Client: The target is a Cro/Cl family transcriptional regulator from Neisseriaceae: MDIREYFTKHPGSQLALAKLLNVTPGFVNHLVMGRRPVPIKYCLQIERYTEGKVTRRDLRPNDFAQIWPELAA

The starting antibody Fv, numbered sequentially along each chain, is: VH: QVQLVQSGAEVKKPGSSVKVSCKASGGTFKNGLFIWVRQAPGQGLEWMGRINPILGTANYAQKFQGRVTITADKSTTTAYMELSSLRSEDTAVYYCAREEVSGDGIYIDDWGQGTLVTVSS VL: DIQMTQSPSTLSASVGDRVTITCRASQSVYYWLAWYQQKPGKAPKLLIYKASTLYSGVPSRFSGSGSGTEFTLTISSLQPDDFATYYCQQNLELTGTFGQGTKLEIK

Consultant: Every structure and binding outcome here is a computed prediction, not a measurement.

Client: What happens on mutating heavy-chain leucine 55 to arginine?

Consultant: That is computed to be unfavorable. This CDR-H2 leucine rests against target Leu21, Tyr42 and Gln45. The mutant cannot be placed reliably, but a charge probably suits that largely nonpolar patch poorly.

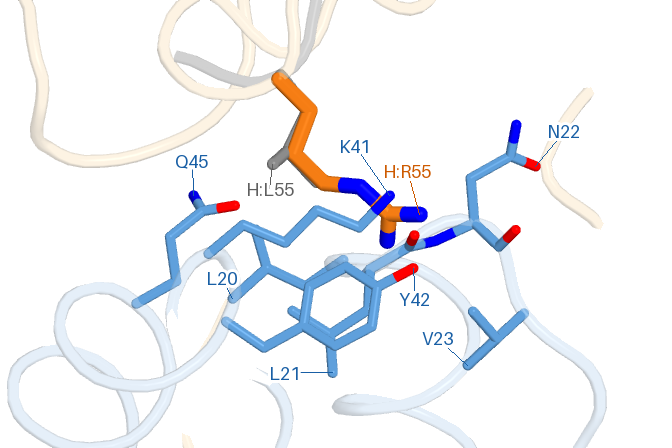
Heavy-chain leucine 55 (gray) to arginine (orange), overlaid on the earlier pose near target Leu21, Tyr42 and Gln45 (blue). Each close-up shows one of several predicted models, with close polar atoms joined by dashes; only those that persist from model to model count as bonds in the text.

Client: And heavy-chain asparagine 52 to phenylalanine and valine 101 to leucine, with light-chain tyrosine 31 to phenylalanine?

Consultant: Also computed to be unfavorable. Heavy-chain Asn52 hydrogen-bonds to the target's Leu20 backbone and Gln45, which a phenylalanine side chain cannot do. Heavy-chain Val101 covers target Ala16 and Leu20, while light-chain Tyr31 is peripheral. The new pose is uncertain, and no single mutation can be blamed.

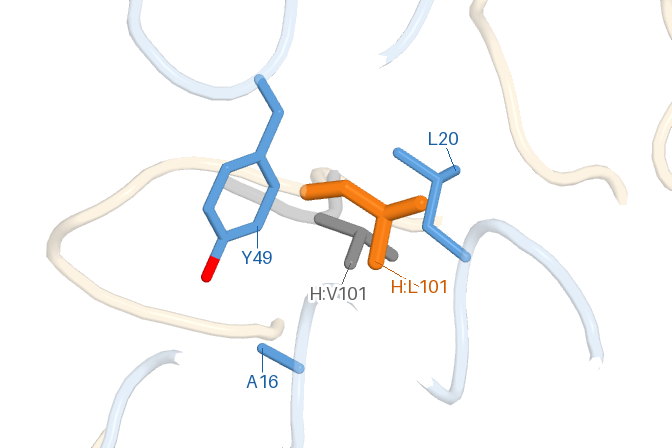
Heavy-chain valine 101 to leucine, overlaid on the earlier pose near target Ala16 and Leu20.

Client: What about heavy-chain glycine 103 to proline?

Consultant: This is computed to be strongly favorable and becomes the reference. The CDR-H3 residue trades a backbone hydrogen bond with target Tyr49 for packing against it, and proline may also stiffen the loop. Heavy-chain Asp104 no longer sits near the like charge of target Glu51, though contacts elsewhere with target Gln45 and Lys19 loosen.

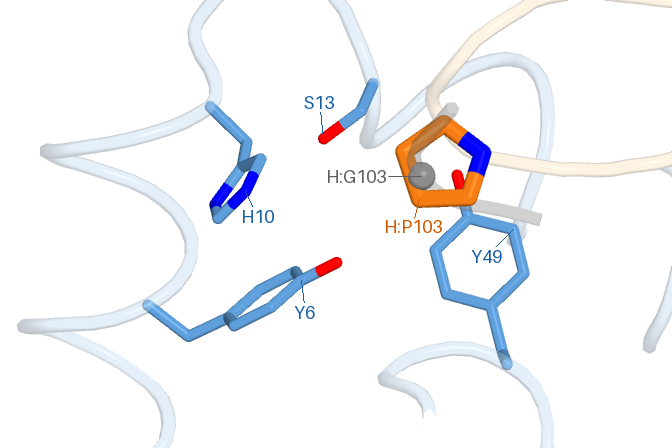
Heavy-chain glycine 103 to proline, with target Tyr6, His10 and Tyr49.

Client: Heavy-chain asparagine 31 to glycine and proline 103 to glutamate, plus light-chain tryptophan 32 to arginine?

Consultant: Together they are computed to be unfavorable. The antibody sits differently: heavy-chain Gly31 loses target Arg48 and Tyr49, and heavy-chain Glu103 meets target Lys41. Light-chain Arg32 leaves target Leu15 for Leu44, near the similarly charged target Arg56.

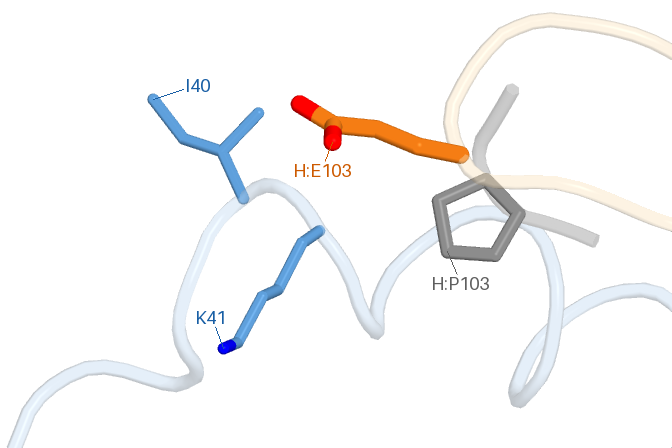
Heavy-chain proline 103 to glutamate near target Ile40 and Lys41, with the old binder overlaid on the new pose.

Client: How about heavy-chain leucine 33 to phenylalanine and proline 103 to leucine, with light-chain leucine 92 to isoleucine?

Consultant: The computed effect is unfavorable. Heavy-chain Phe33 adds contact with target Lys19, but heavy-chain Leu103 exchanges target Tyr49 for His10, and light-chain Ile92 loses target Leu15. Those losses may outweigh the gain.

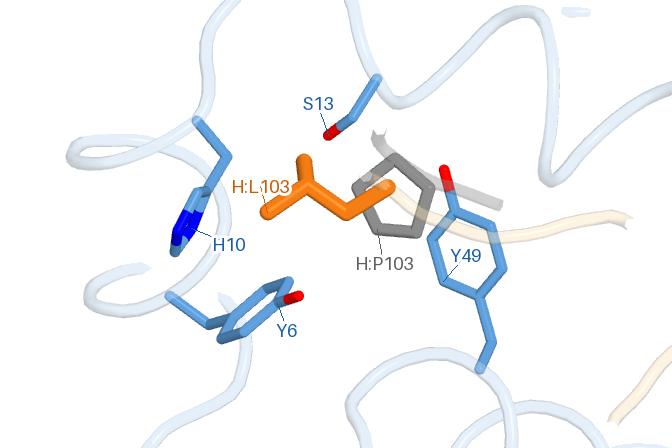
Heavy-chain proline 103 to leucine, with target His10 and Tyr49.

Client: And heavy-chain proline 103 to glutamate alone?

Consultant: It is computed to be strongly unfavorable. No dependable pose emerges, but a flexible, charged side chain seems a poor substitute for a compact ring against target Tyr49.

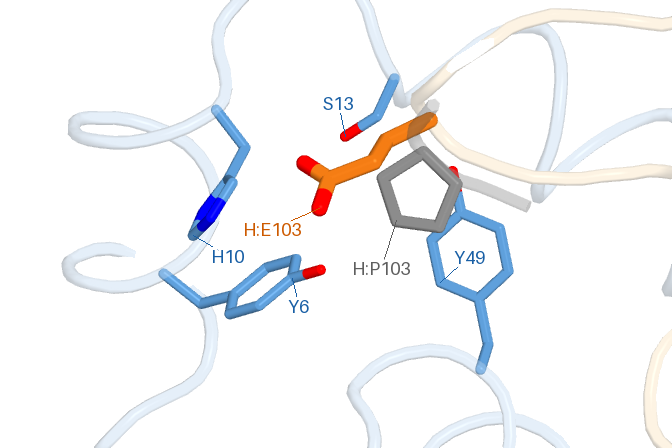
Heavy-chain proline 103 to glutamate, with target His10 and Tyr49.

Client: What of heavy-chain asparagine 52 to serine, threonine 57 to proline and isoleucine 106 to leucine?

Consultant: That mutant is computed to be strongly unfavorable. Heavy-chain Pro57 makes a backbone hydrogen bond to target Asn22, and heavy-chain Leu106 reaches target Lys19 as well as Ala16. However, serine loses the asparagine's hydrogen bonds, and heavy-chain Leu33 comes off target Leu20.

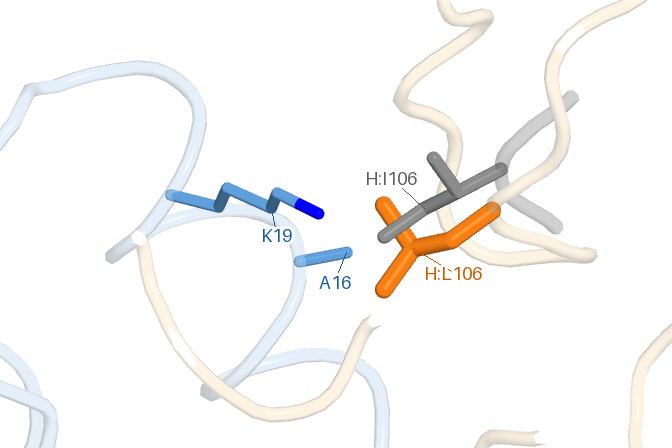
Heavy-chain isoleucine 106 to leucine, with target Ala16 and Lys19.

Client: Heavy-chain leucine 33 to serine and asparagine 59 to tyrosine, with light-chain tyrosine 31 to serine?

Consultant: These too are computed to be strongly unfavorable. The pose shifts, neither serine keeps a steady contact, and heavy-chain Tyr59 lacks the asparagine's hydrogen bond to target Asn22. Removing nonpolar cover from target Leu20 plausibly contributes.

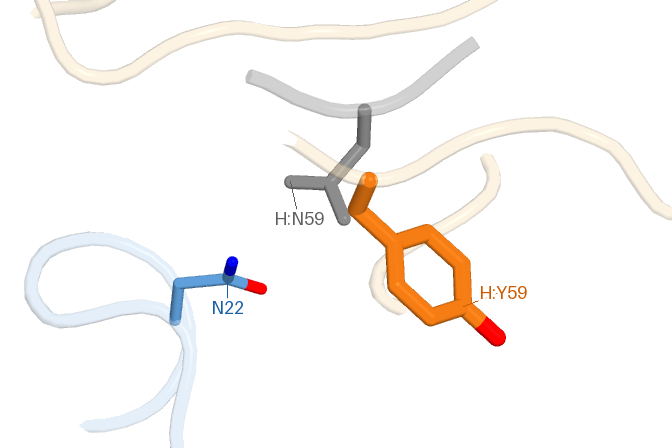
Heavy-chain asparagine 59 to tyrosine, with target Asn22.

Client: What does light-chain leucine 94 to tyrosine do?

Consultant: It is computed to be about neutral, so leucine stays. This CDR-L3 tyrosine still lies against target Lys19, adding packing with target Asn22 and hydrogen bonds to the target backbone at Ala18 and Val23. The contacts do not explain why this brings no gain.

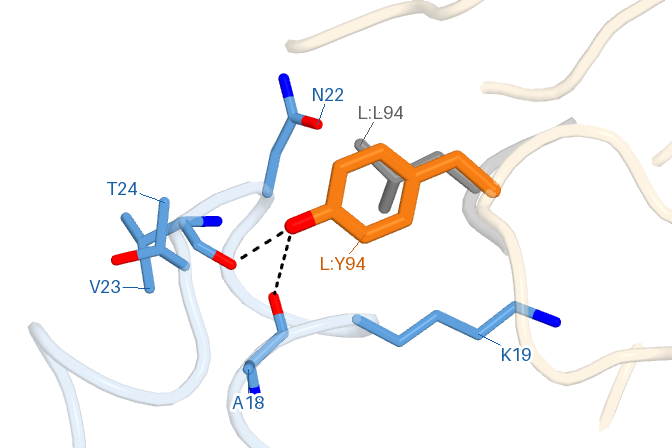
Light-chain leucine 94 to tyrosine, with target Ala18, Lys19, Asn22 and Val23.

Client: And heavy-chain proline 103 to phenylalanine?

Consultant: The computed outcome is strongly unfavorable. The larger ring meets target His10 and Glu51 instead of Tyr49, suggesting that proline's shape or backbone constraint matters more than being nonpolar.

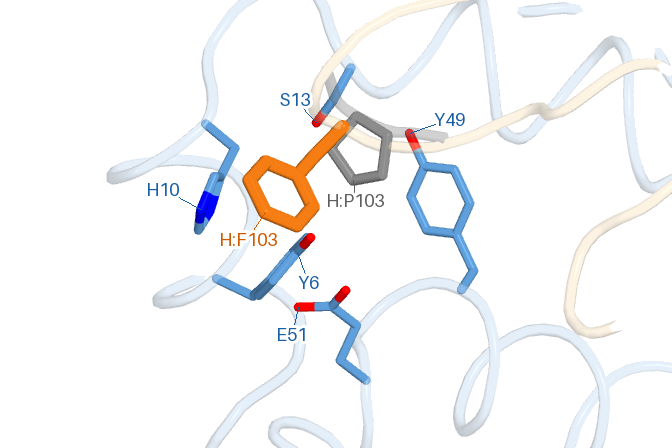
Heavy-chain proline 103 to phenylalanine, with target His10, Tyr49 and Glu51.

Client: Heavy-chain isoleucine 54 to glutamine, with light-chain glutamate 93 to tyrosine and leucine 94 to lysine?

Consultant: This set is computed to be unfavorable. In a different pose, heavy-chain Gln54 gives up packing against target Gln45 and Arg48, and light-chain Tyr93 only grazes the target. Light-chain Lys94 loses target Lys19, possibly through charge repulsion.

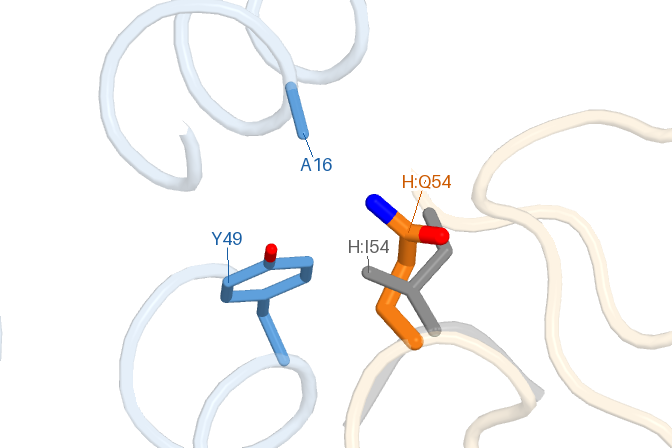
Heavy-chain isoleucine 54 to glutamine near target Ala16 and Tyr49, with the old binder overlaid on the new pose.

Client: How does heavy-chain asparagine 52 to serine fare by itself?

Consultant: Alone, it is computed to be strongly unfavorable. Serine appears too short to bridge the target's Leu20 backbone and Gln45, and those hydrogen bonds disappear. This could account for much of the loss in the earlier mutant containing it.

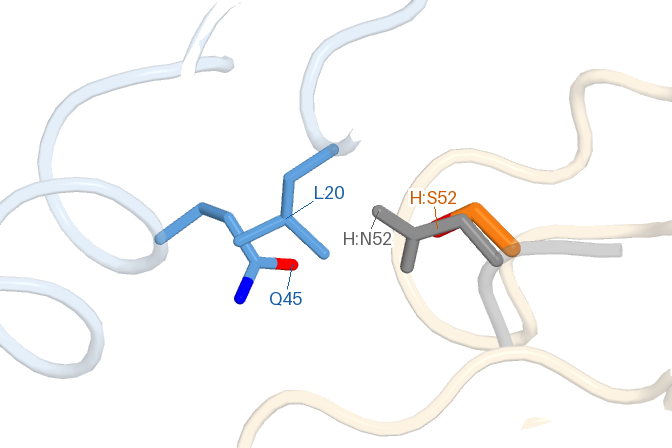
Heavy-chain asparagine 52 to serine, with target Leu20 and Gln45.

Client: What about heavy-chain leucine 33 to phenylalanine and serine 102 to methionine, with light-chain tryptophan 32 to tyrosine?

Consultant: The combination is computed to be favorable, and all three join the reference. Heavy-chain Phe33, in CDR-H1, spans target Lys19 as well as Leu20. Heavy-chain Met102 leans on target Glu51, where serine had little contact, and light-chain Tyr32 keeps target Leu15. Broader packing may help, though no mutation is isolated.

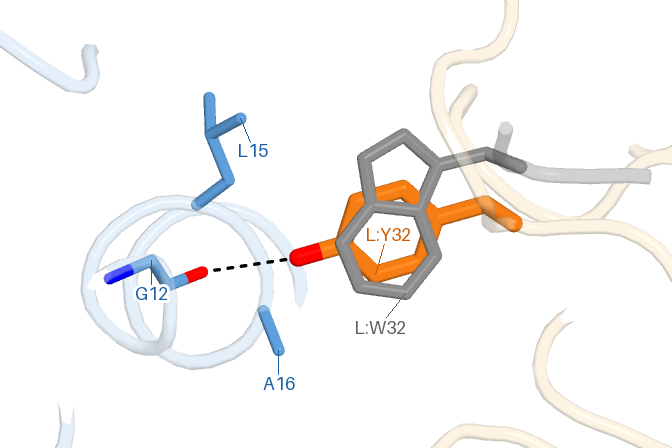
Light-chain tryptophan 32 to tyrosine, with target Gly12, Leu15 and Ala16.

Client: And heavy-chain arginine 50 to leucine, isoleucine 54 to leucine and aspartate 104 to glutamate?

Consultant: Computed to be favorable, this mutant becomes the reference. Heavy-chain Leu54 contacts target Leu44 and Gln45 rather than Gln45 and Arg48. Heavy-chain Leu50 makes no lasting contact, but removing a positive charge near target Lys19 may help. Heavy-chain Glu104 approaches the like charge of target Glu51, so not every mutation is necessarily useful.

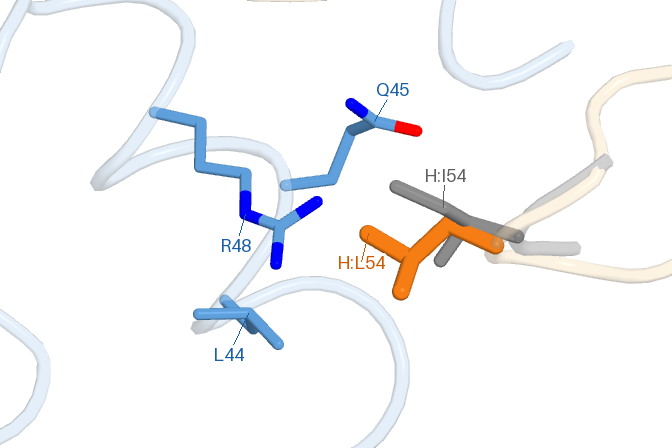
Heavy-chain isoleucine 54 to leucine, with target Leu44, Gln45 and Arg48.

Client: What follows from heavy-chain valine 101 to serine?

Consultant: That is computed to be strongly unfavorable. Serine keeps target Leu20 and hydrogen-bonds to the target's Ala16 backbone, which apparently cannot replace valine's nonpolar packing there. Heavy-chain Asn31 also loses its bond to target Gln45, and heavy-chain Leu54 leaves target Leu44.

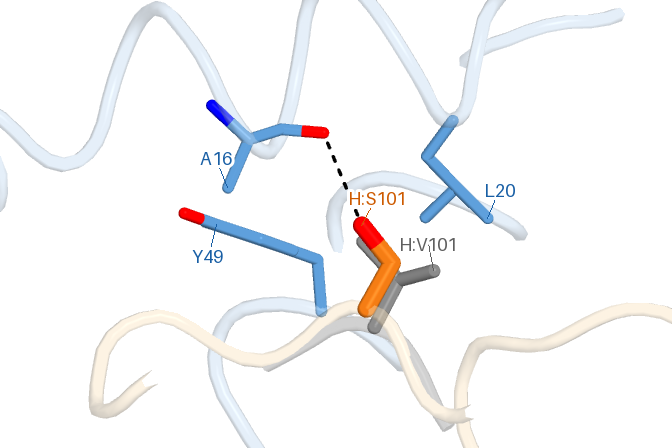
Heavy-chain valine 101 to serine, with target Ala16 and Leu20.

Client: Light-chain leucine 94 to aspartate?

Consultant: Its computed effect is strongly unfavorable. Packing against target Lys19 and Asn22 fades, and no salt bridge forms. This position seems to need bulk alongside the lysine more than an opposite charge.

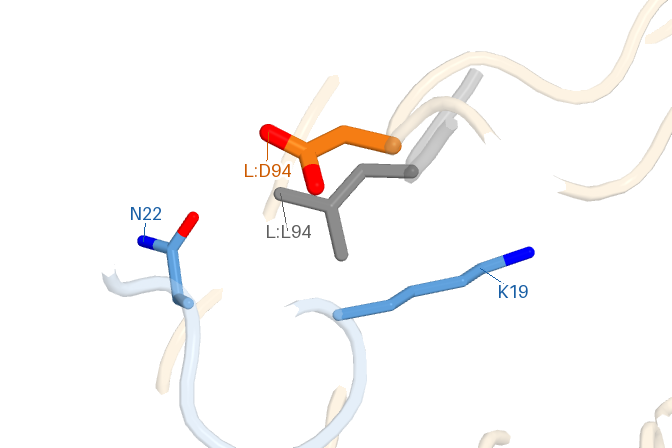
Light-chain leucine 94 to aspartate, with target Lys19 and Asn22.

Client: How about heavy-chain phenylalanine 33 to tryptophan, methionine 102 to tryptophan and proline 103 to tyrosine?

Consultant: They are computed to be strongly unfavorable, with no trustworthy pose. Three larger rings may crowd the fit around target Lys19, Leu20 and Tyr49, although losing the proline could suffice.

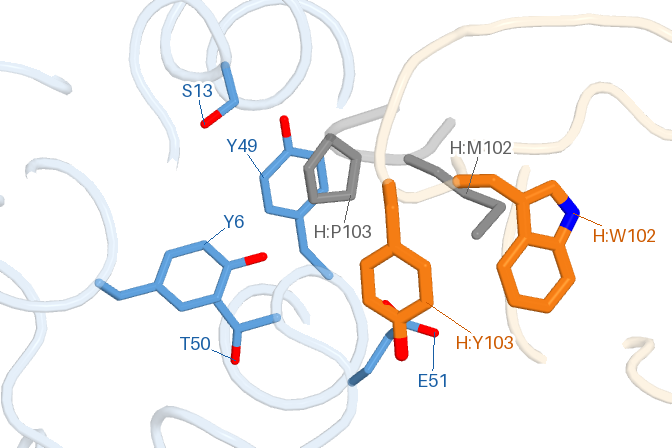
Heavy-chain proline 103 to tyrosine and methionine 102 to tryptophan, overlaid on the earlier pose near target Tyr49 and Glu51.

Client: Which design is best overall?

Consultant: The one with heavy-chain Phe33, Leu50, Leu54, Met102, Pro103 and Glu104, plus light-chain Tyr32. It has a confidently modeled interface and is computed to be far more favorable than the start: VH: QVQLVQSGAEVKKPGSSVKVSCKASGGTFKNGFFIWVRQAPGQGLEWMGLINPLLGTANYAQKFQGRVTITADKSTTTAYMELSSLRSEDTAVYYCAREEVMPEGIYIDDWGQGTLVTVSS VL: DIQMTQSPSTLSASVGDRVTITCRASQSVYYYLAWYQQKPGKAPKLLIYKASTLYSGVPSRFSGSGSGTEFTLTISSLQPDDFATYYCQQNLELTGTFGQGTKLEIK

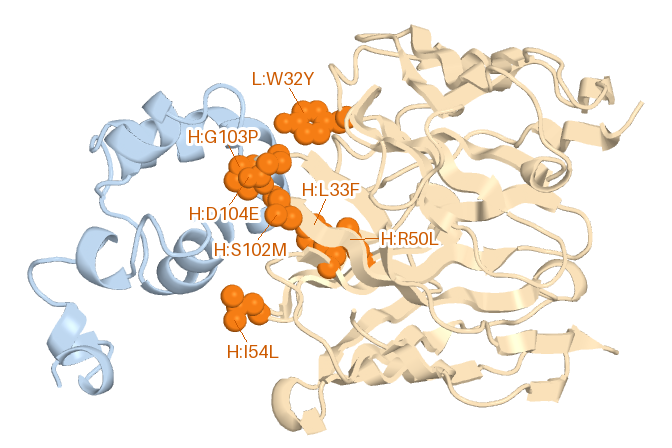
The final complex, with the target pale blue, the binder pale orange and mutated side chains as orange spheres.

Client: So what does this target want from a binder?

Consultant: The predictions favor heavy-chain Pro103 against target Tyr49, heavy-chain Asn52 bridging the target's Leu20 backbone and Gln45, and nonpolar heavy-chain Val101 over target Ala16 and Leu20. Target Lys19 suits leucine or tyrosine at light-chain position 94, while heavy-chain Glu99 supplies its salt bridge. Heavy-chain Leu55 suits target Leu21 and Tyr42. Heavy-chain Phe33 and Leu54 and light-chain Tyr32 have support only in combinations.

The predictions argue against replacing that proline with bulky or charged residues, shortening that asparagine, or swapping nonpolar packing for small polar or charged side chains, even when a new hydrogen bond appears.